The target is an F-box associated domain-containing protein from Caenorhabditis nigoni, possibly just one domain of it: MYIRIEIQLEQMKTILESWVAGRNREMEIGFFRIDKLTDQDHKALFSGIKTQDTQLTGVEITSFLVSTIDLHKMRFPSSTITVDIVRKSDGMRATVIEGDKRNMFVMVWSESNLRMIGQEID

The starting binder is a nanobody of 121 residues: QVQLVESGGGLVQAGGSLRLSCAASGFTASKHHTWWYRQAPGKEREWVAAISGRDGRTWYADSVKGRFTISRDNAKNTVYLQMNSLKPEDTAVYYCNVIIIRRGGRRDKYWGQGTQVTVSA

Predicted complex (target, then binder):
Amino acid sequence: MYIRIEIQLEQMKTILESWVAGRNREMEIGFFRIDKLTDQDHKALFSGIKTQDTQLTGVEITSFLVSTIDLHKMRFPSSTITVDIVRKSDGMRATVIEGDKRNMFVMVWSESNLRMIGQEID
Amino acid sequence: QVQLVESGGGLVQAGGSLRLSCAASGFTASKHHTWWYRQAPGKEREWVAAISGRDGRTWYADSVKGRFTISRDNAKNTVYLQMNSLKPEDTAVYYCNVIIIRRGGRRDKYWGQGTQVTVSA
Repeated sequence: MYIRIEIQLEQMKTILESWVAGRNREMEIGFFRIDKLTDQDHKALFSGIKTQDTQLTGVEITSFLVSTIDLHKMRFPSSTITVDIVRKSDGMRATVIEGDKRNMFVMVWSESNLRMIGQEID
Repeated sequence: QVQLVESGGGLVQAGGSLRLSCAASGFTASKHHTWWYRQAPGKEREWVAAISGRDGRTWYADSVKGRFTISRDNAKNTVYLQMNSLKPEDTAVYYCNVIIIRRGGRRDKYWGQGTQVTVSA
């Protein structure tokens, strides 16, 4: 399921925490516009959430993102936090990408999402 | 077993051309994004070009735009890098790379062994 909404920082933190806990399983791609996000808020957002290195370059991430309708405008994030989060119930991975300081993307690496963006699972 | 084998490197004079090949086995190149990278001695590896698996869309680093072209021959399961108007600054080992996405979202990166390109003044 594709989600595009405008939210506050605390709502975004709740969304990430809920997804990690095994809720919001329908989310495949999320685009979130976060009002009044400061640079310090970026650290607070992931407080209490276990993150891992995505192990992808920005070019590789951008190549996958360009395959979606809403994300094809992004040629390359000018400033980026990119981290993986892992859903505790089944080990599913998602990548959280912060583009400009008011936009945040979540991409779940599910089979259904990969098919939607034209990528096959082996 | 996933494997990438680069070929077509060599010594060429500035202004010349080379075509690199990346022969793929163990996966279908038209189903996955493929990238070319290069690494000069003492420098970090840098991205050169990419081709998408789905629609064959291409992207290039600013330093090679207009001179290099990435393409794919699906029948041969091979990705190419056509390099024109070569400069001494293009001297590097060129690598192709694929990222295979597994169930659960694990990403396995595969690299070829590389092919040397040397551009003399």

Residues are numbered sequentially along each chain, without an antibody numbering scheme. Nothing here comes from a binding experiment: every structure and every outcome is a prediction.

The site spans the target's helical residues V59 to S67, its tail from L114 to D122, and nearby strands and loops. The nanobody's CDR1 lies against the helix and tail, with CDR2 alongside, while CDR3 reaches toward the target's L56, R93 and W109. Each trial mutates the working design, the best one so far.

## Trial 1: R57L

Can leucine replace R57 in the binder's CDR2?

Result: R57L is expected to be a much weaker binder, and it is dropped. The arginine hydrogen-bonds to the backbone of the target's V66, which a leucine side chain cannot do. The mutant has no reliable modelled pose, so that lost bond is only a possible explanation.

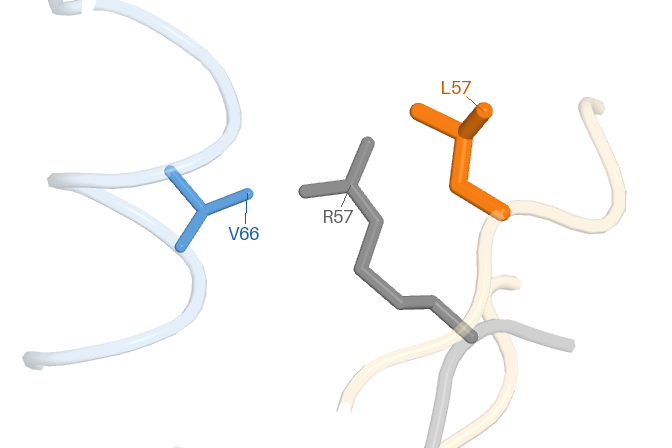
R57L beside the target's V66, with the old side chain in gray, the new one in orange and target residues in blue. Here and below, any dashes link polar atoms that lie close in one sampled model; the text goes by what most predictions agree on, which may be fewer bonds.

## Trial 2: I101E

What does glutamate do at CDR3 position 101?

Result: I101E scores far below the working design and is discarded. Isoleucine rests against the target's F64, W109, L114 and Q119, while its backbone bonds to that of D122. The mutant cannot be placed with confidence, plausibly because burying a charge in this mostly hydrophobic pocket is costly.

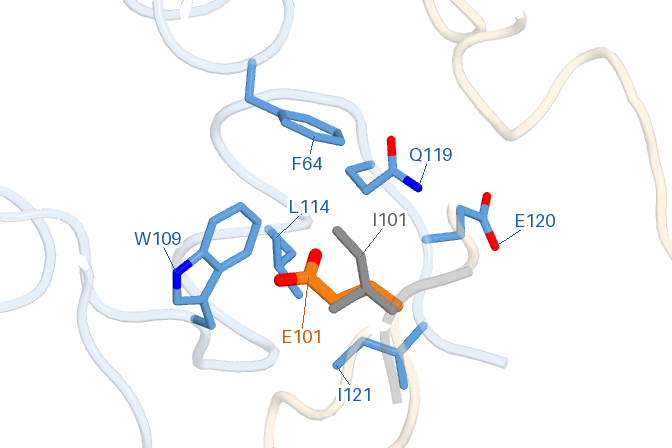
I101E, laid onto the earlier design's pose, near the target's F64, W109, L114 and Q119.

## Trial 3: W35F

How does a smaller aromatic ring fare at position 35 in CDR1?

Result: W35F is predicted to be harmless but no help, so tryptophan stays. W35 covers the target's E60, S63 and F64 and hydrogen-bonds to S63. Phenylalanine, with no ring NH, keeps only the packing on E60. The binder's CDR3 loses contacts with the target's Q119 and D122 but gains others with I121 and T95, which may partly compensate.

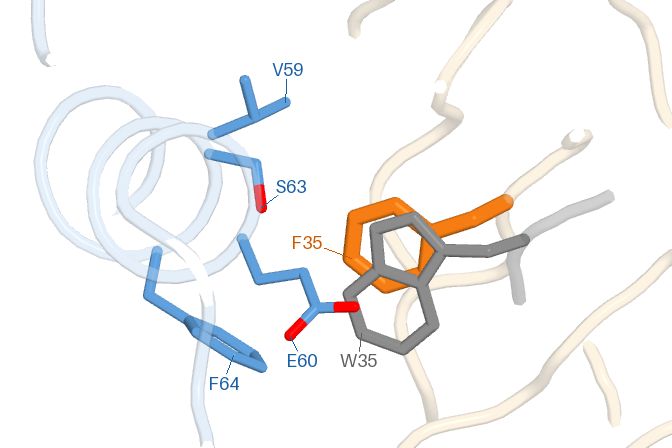
W35F with the target's V59, E60, S63 and F64.

## Trial 4: I101F

What about phenylalanine at position 101?

Result: I101F is expected to be a stronger binder and becomes the working design. It keeps isoleucine's partners on the target, F64, W109, L114 and Q119, and the backbone bond to D122. The larger ring probably fills the space better between two aromatic neighbours. The binder's R106 also no longer crowds the like-charged R93 of the target.

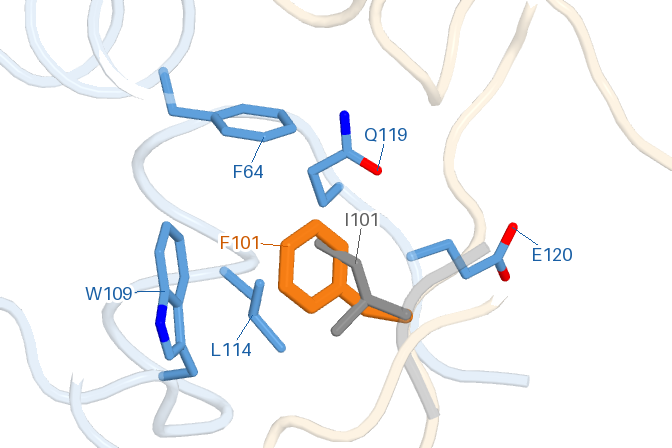
I101F among the target's F64, W109, L114, Q119 and E120.

## Trial 5: H33W

What happens when CDR1's H33 becomes tryptophan?

Result: H33W scores level with the working design and is not kept. Histidine lies on the target's S63 and F64 and hydrogen-bonds to S67, Q119 and the S63 backbone. Tryptophan extends the packing to Q119 and bonds to the I117 backbone, but gives up the bonds to S63 and S67. The exchange appears to be even.

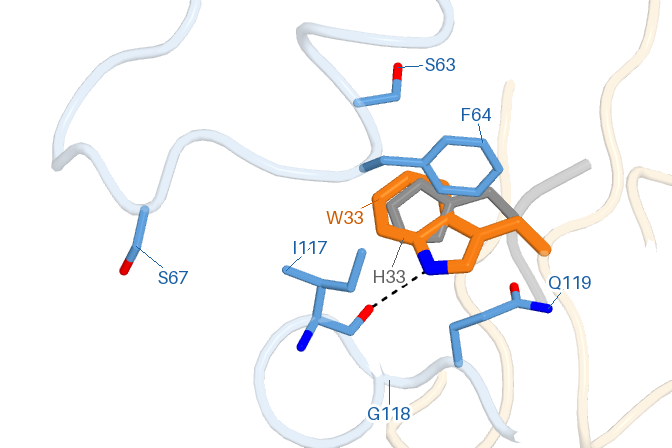
H33W with the target's S63, F64, S67, I117 and Q119.

## Trial 6: F101N

Can asparagine serve at position 101?

Result: F101N is predicted to be very harmful, so phenylalanine remains. No dependable pose emerges. The ring that lay against the target's F64, W109 and L114 gives way to a short polar amide, which probably underfills the pocket and finds few hydrogen-bond partners there.

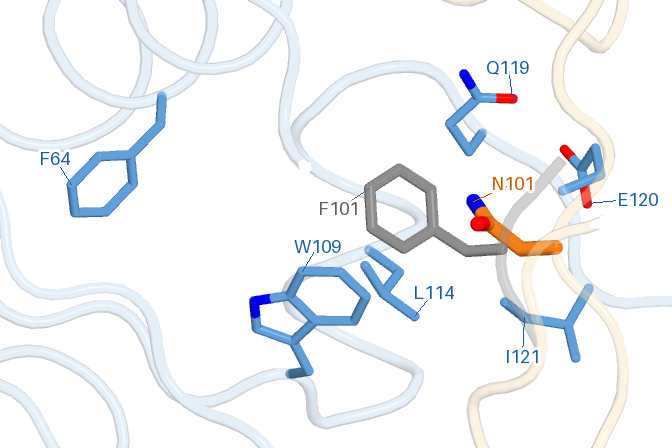
F101N near the target's F64, W109, L114 and Q119.

## Trial 7: F101L and G105R

How does CDR3 respond to leucine at 101 together with arginine at 105?

Result: The pair scores far below the working design and is set aside, with no trustworthy pose. Leucine is hydrophobic but lacks the ring that sat in the target's pocket. G105 only grazes the target's M92, R93 and W109, and arginine could crowd them, repel R93 or restrict the loop. Either mutation could be responsible.

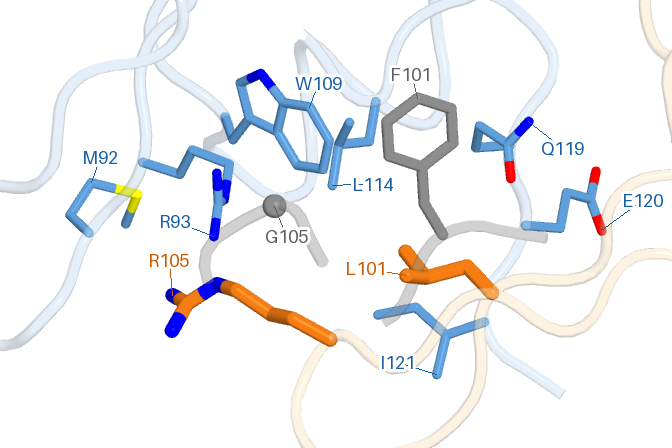
F101L and G105R near the target's M92, R93, W109, L114 and Q119.

## Trial 8: A50T

Does threonine at CDR2 position 50 make a difference?

Result: A50T is predicted to be neutral, and alanine stays. Both residues merely brush the target's S63, so the added hydroxyl gains no evident partner. Elsewhere, the binder's Y37 loses a hydrogen bond to the target's T57, and its R106 settles against R93.

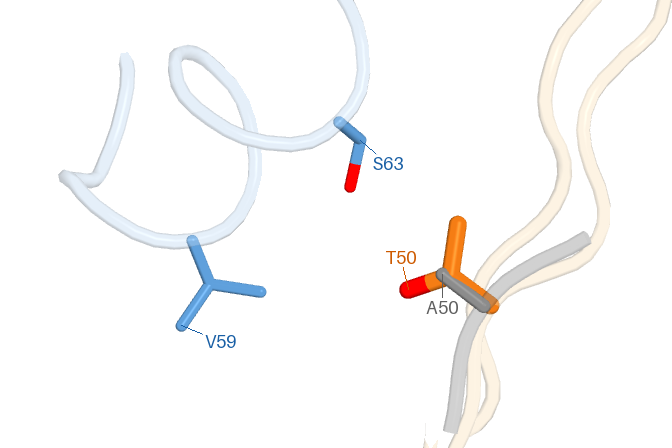
A50T beside the target's V59 and S63.

## Trial 9: G104L and R106S

What follows from placing leucine at 104 and serine at 106 in CDR3?

Result: This pair scores above the working design, and both mutations are carried forward. G104 offers only a backbone-to-backbone bond with the target's R93. Leucine keeps it and adds packing on G91 and M92. Position 106 makes little contact with R93 as either residue, though serine removes a positive charge near it. This trial alone cannot divide the credit.

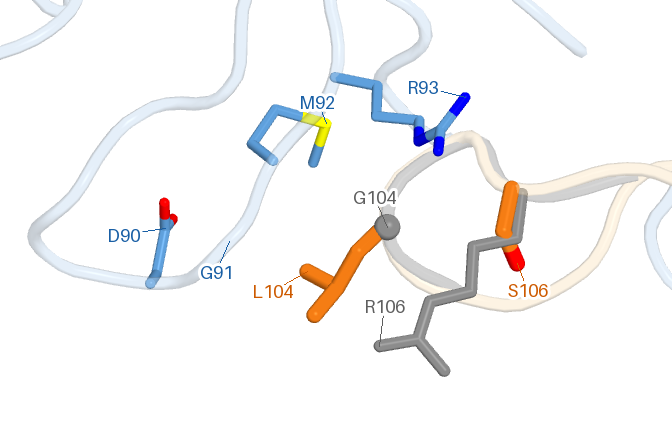
G104L and R106S with the target's D90, G91, M92 and R93.

## Trial 10: H33W

How does tryptophan at 33 fare now that CDR3 has changed?

Result: Here H33W is predicted to be helpful, and it joins the working design. Tryptophan keeps histidine's packing on the target's S63 and F64, extends it to S67 and Q119, and trades a bond to the S63 backbone for one to the I117 backbone. The binder's G53 and R54 gain backbone bonds to the target's G118, though its K31 loses a salt bridge to E120.

The ring seems to tie the target's helix and tail together. Much of this also appears in trial 5, so the contacts do not fully explain the different outcome. A neutral mutation can be worth retrying in a new background.

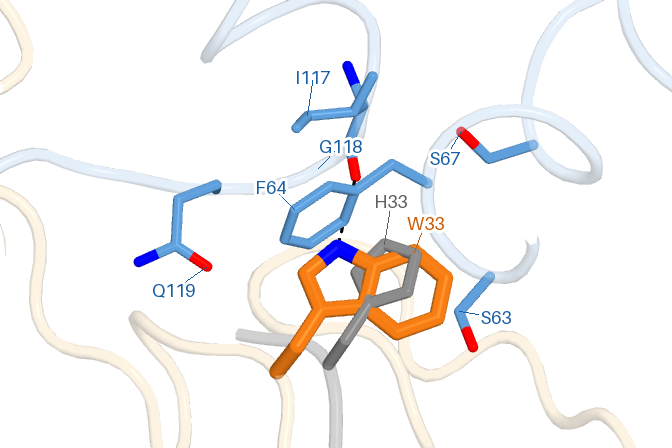
H33W with the target's S63, F64, S67, I117, G118 and Q119.

## Trial 11: H32R

What does arginine do at CDR1 position 32, facing the target's acidic tail?

Result: H32R is expected to bind about as well as the working design, which stands. Histidine hydrogen-bonds to the target's Q119 and leans on D122. Arginine leans on Q119, bonds to the E120 backbone and forms a salt bridge with D122. CDR2 loses bonds to the target's G118 and S67, perhaps cancelling any benefit.

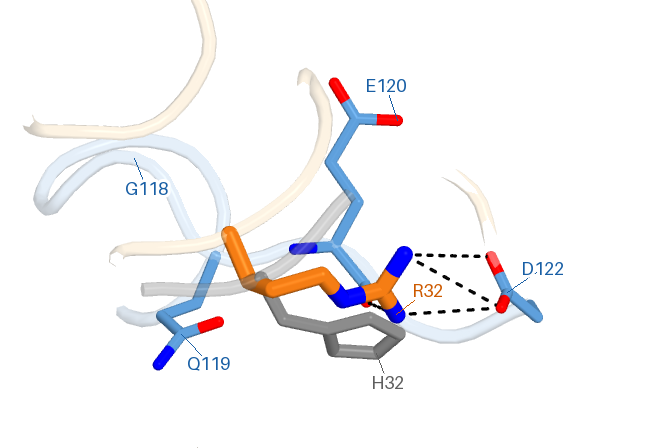
H32R with the target's G118, Q119, E120 and D122.

## Trial 12: F101Q and R107D

Can CDR3 take glutamine at 101 and aspartate at 107?

Result: The double mutant is expected to be a far weaker binder and is rejected. It has no credible pose. Glutamine brings a polar group to the hydrophobic pocket. R107 forms a salt bridge with the target's D84, bonds to T95 and the T54 backbone, and lies along L56 and W109, whereas aspartate is shorter and could repel D84. The two effects cannot be separated.

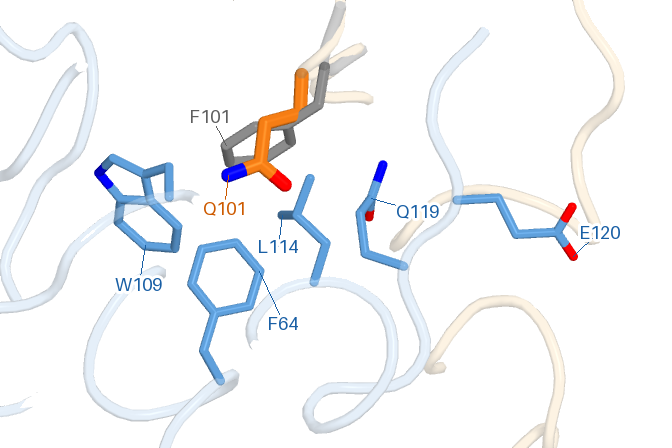
F101Q, laid onto the earlier design's pose, near the target's F64, W109, L114 and Q119.

## Trial 13: H32R and L104G

What if arginine at 32 is paired with a return to glycine at 104?

Result: The combination scores on a par with the working design and is not adopted. R32 again forms a salt bridge with the target's D122. Glycine loses the packing on the target's G91 and M92 but retains the backbone bond to R93. The binder's R103 gains a salt bridge to the target's E111, which may offset that loss.

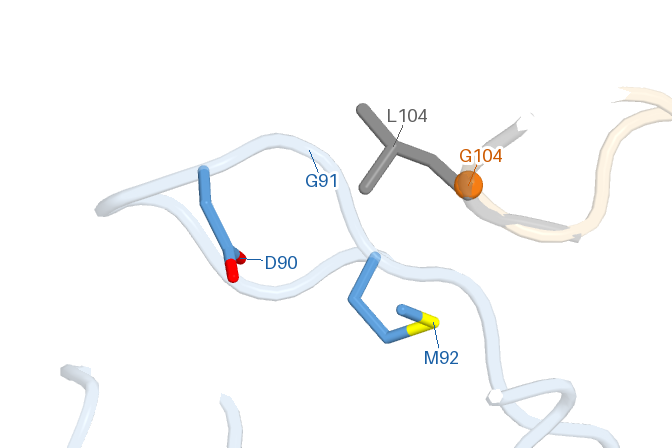
L104G with the target's D90, G91 and M92.

## Trial 14: L104G

And what does glycine at 104 do on its own?

Result: L104G is predicted to be harmful, so leucine stays. The backbone bond to the target's R93 survives, but the packing on G91 and M92 disappears. This suggests that leucine contributes to the gain in trial 9, although trial 13 shows that its value depends on context.

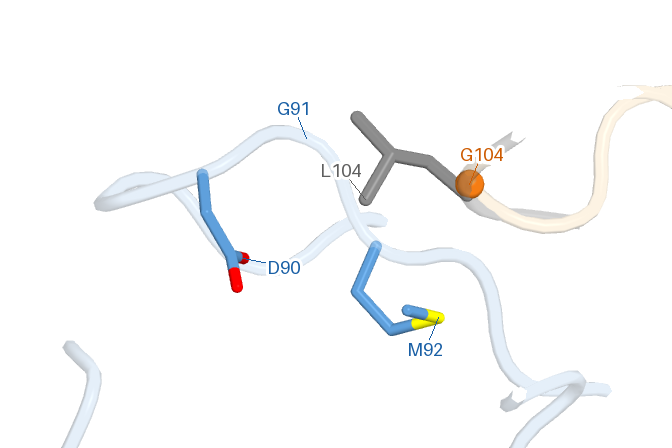
The single mutation L104G near the target's D90, G91 and M92.

## Trial 15: H32R and G53S

How does arginine at 32 combine with serine at CDR2 position 53?

Result: The predicted effect is negligible, and neither mutation is kept. R32 once more pairs with the target's D122. G53 bonds to the target's G118 backbone, and serine also hydrogen-bonds there. Other contacts reshuffle: the binder's K31 lets go of the target's E120, while its Y37 and N97 gain bonds to T57 and E60.

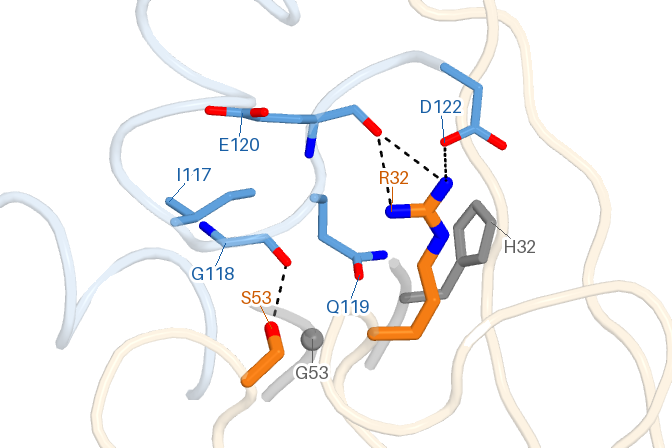
H32R and G53S with the target's I117, G118, Q119, E120 and D122.

## Trial 16: I100V

Does it matter if CDR3's I100 is trimmed to valine?

Result: I100V is predicted to be harmless, without any gain, so isoleucine remains. Isoleucine rests on the target's D122, which the shorter valine hardly reaches. Hydrophobic contact with an acidic residue is probably worth little.

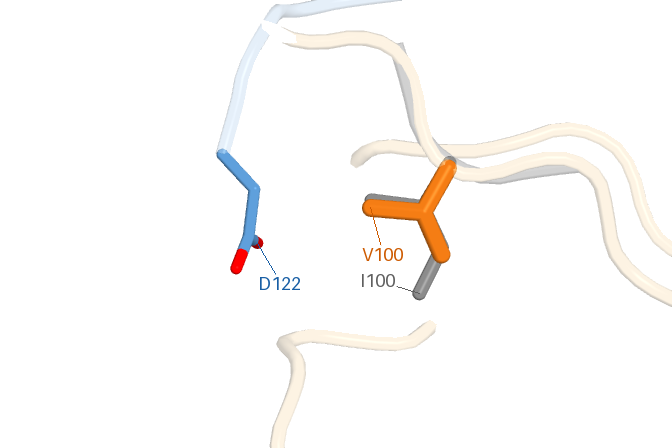
I100V beside the target's D122.

## Trial 17: S52R

What does a long, charged side chain do at CDR2 position 52?

Result: S52R scores about even with the working design and is left out. Serine only skims the target's G118, while arginine lies against G118 and S67 and hydrogen-bonds to both the side chain and backbone of S67. However, the binder's R57 loses its hold on S67, and its G53 loses the bond to G118. The new contacts seem simply to replace old ones.

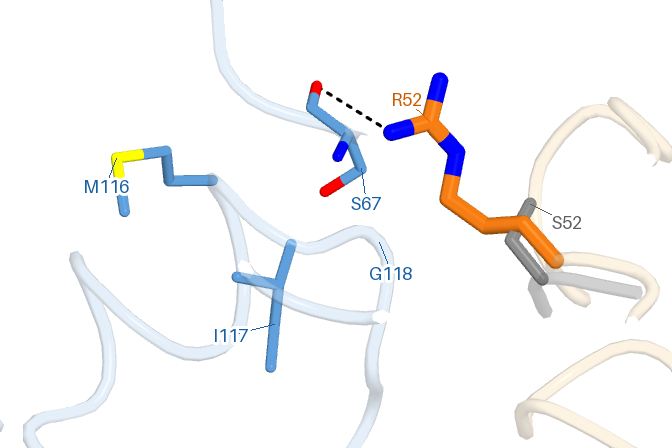
S52R with the target's S67, M116, I117 and G118.

## What the target wants

The best design overall comes from trial 10 and carries H33W, I101F, G104L and R106S. It has a confidently modelled interface and is expected to be a much stronger binder than the start.

Its sequence is: QVQLVESGGGLVQAGGSLRLSCAASGFTASKHWTWWYRQAPGKEREWVAAISGRDGRTWYADSVKGRFTISRDNAKNTVYLQMNSLKPEDTAVYYCNVIIFRRLGSRDKYWGQGTQVTVSA

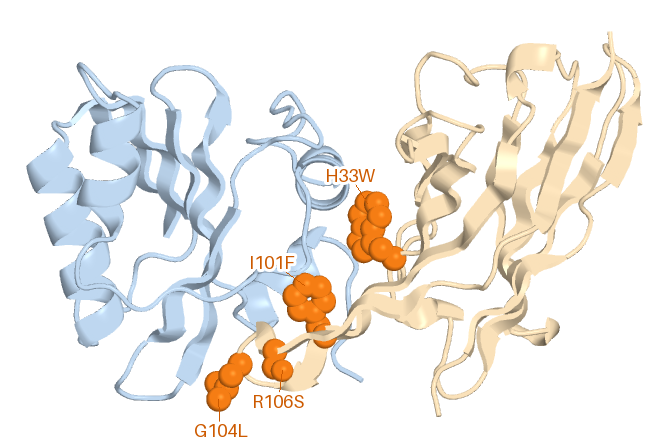
The final complex, with the target in pale blue, the binder in pale orange and the side chains that differ from the start as orange spheres.

The predictions favor a large hydrophobic residue at binder position 101, in the pocket formed by the target's F64, W109 and L114, with phenylalanine the best of those tried. They also favor leucine at 104, against the target's G91 and M92, and, alongside L104 and S106, tryptophan at 33, spanning the target's helix and tail. Arginine at 57 appears worth preserving. So does R107 opposite the target's D84, though it is never mutated alone.

Binder positions 32, 35, 50, 52, 53 and 100 tolerate the substitutions tried, but extra polar contacts at 32 and 52 bring no predicted gain. The changes to avoid are a charged or polar side chain at 101, leucine at 57, and F101L combined with G105R. Overall, the predictions favor adding snug hydrophobic packing while preserving the polar contacts around it.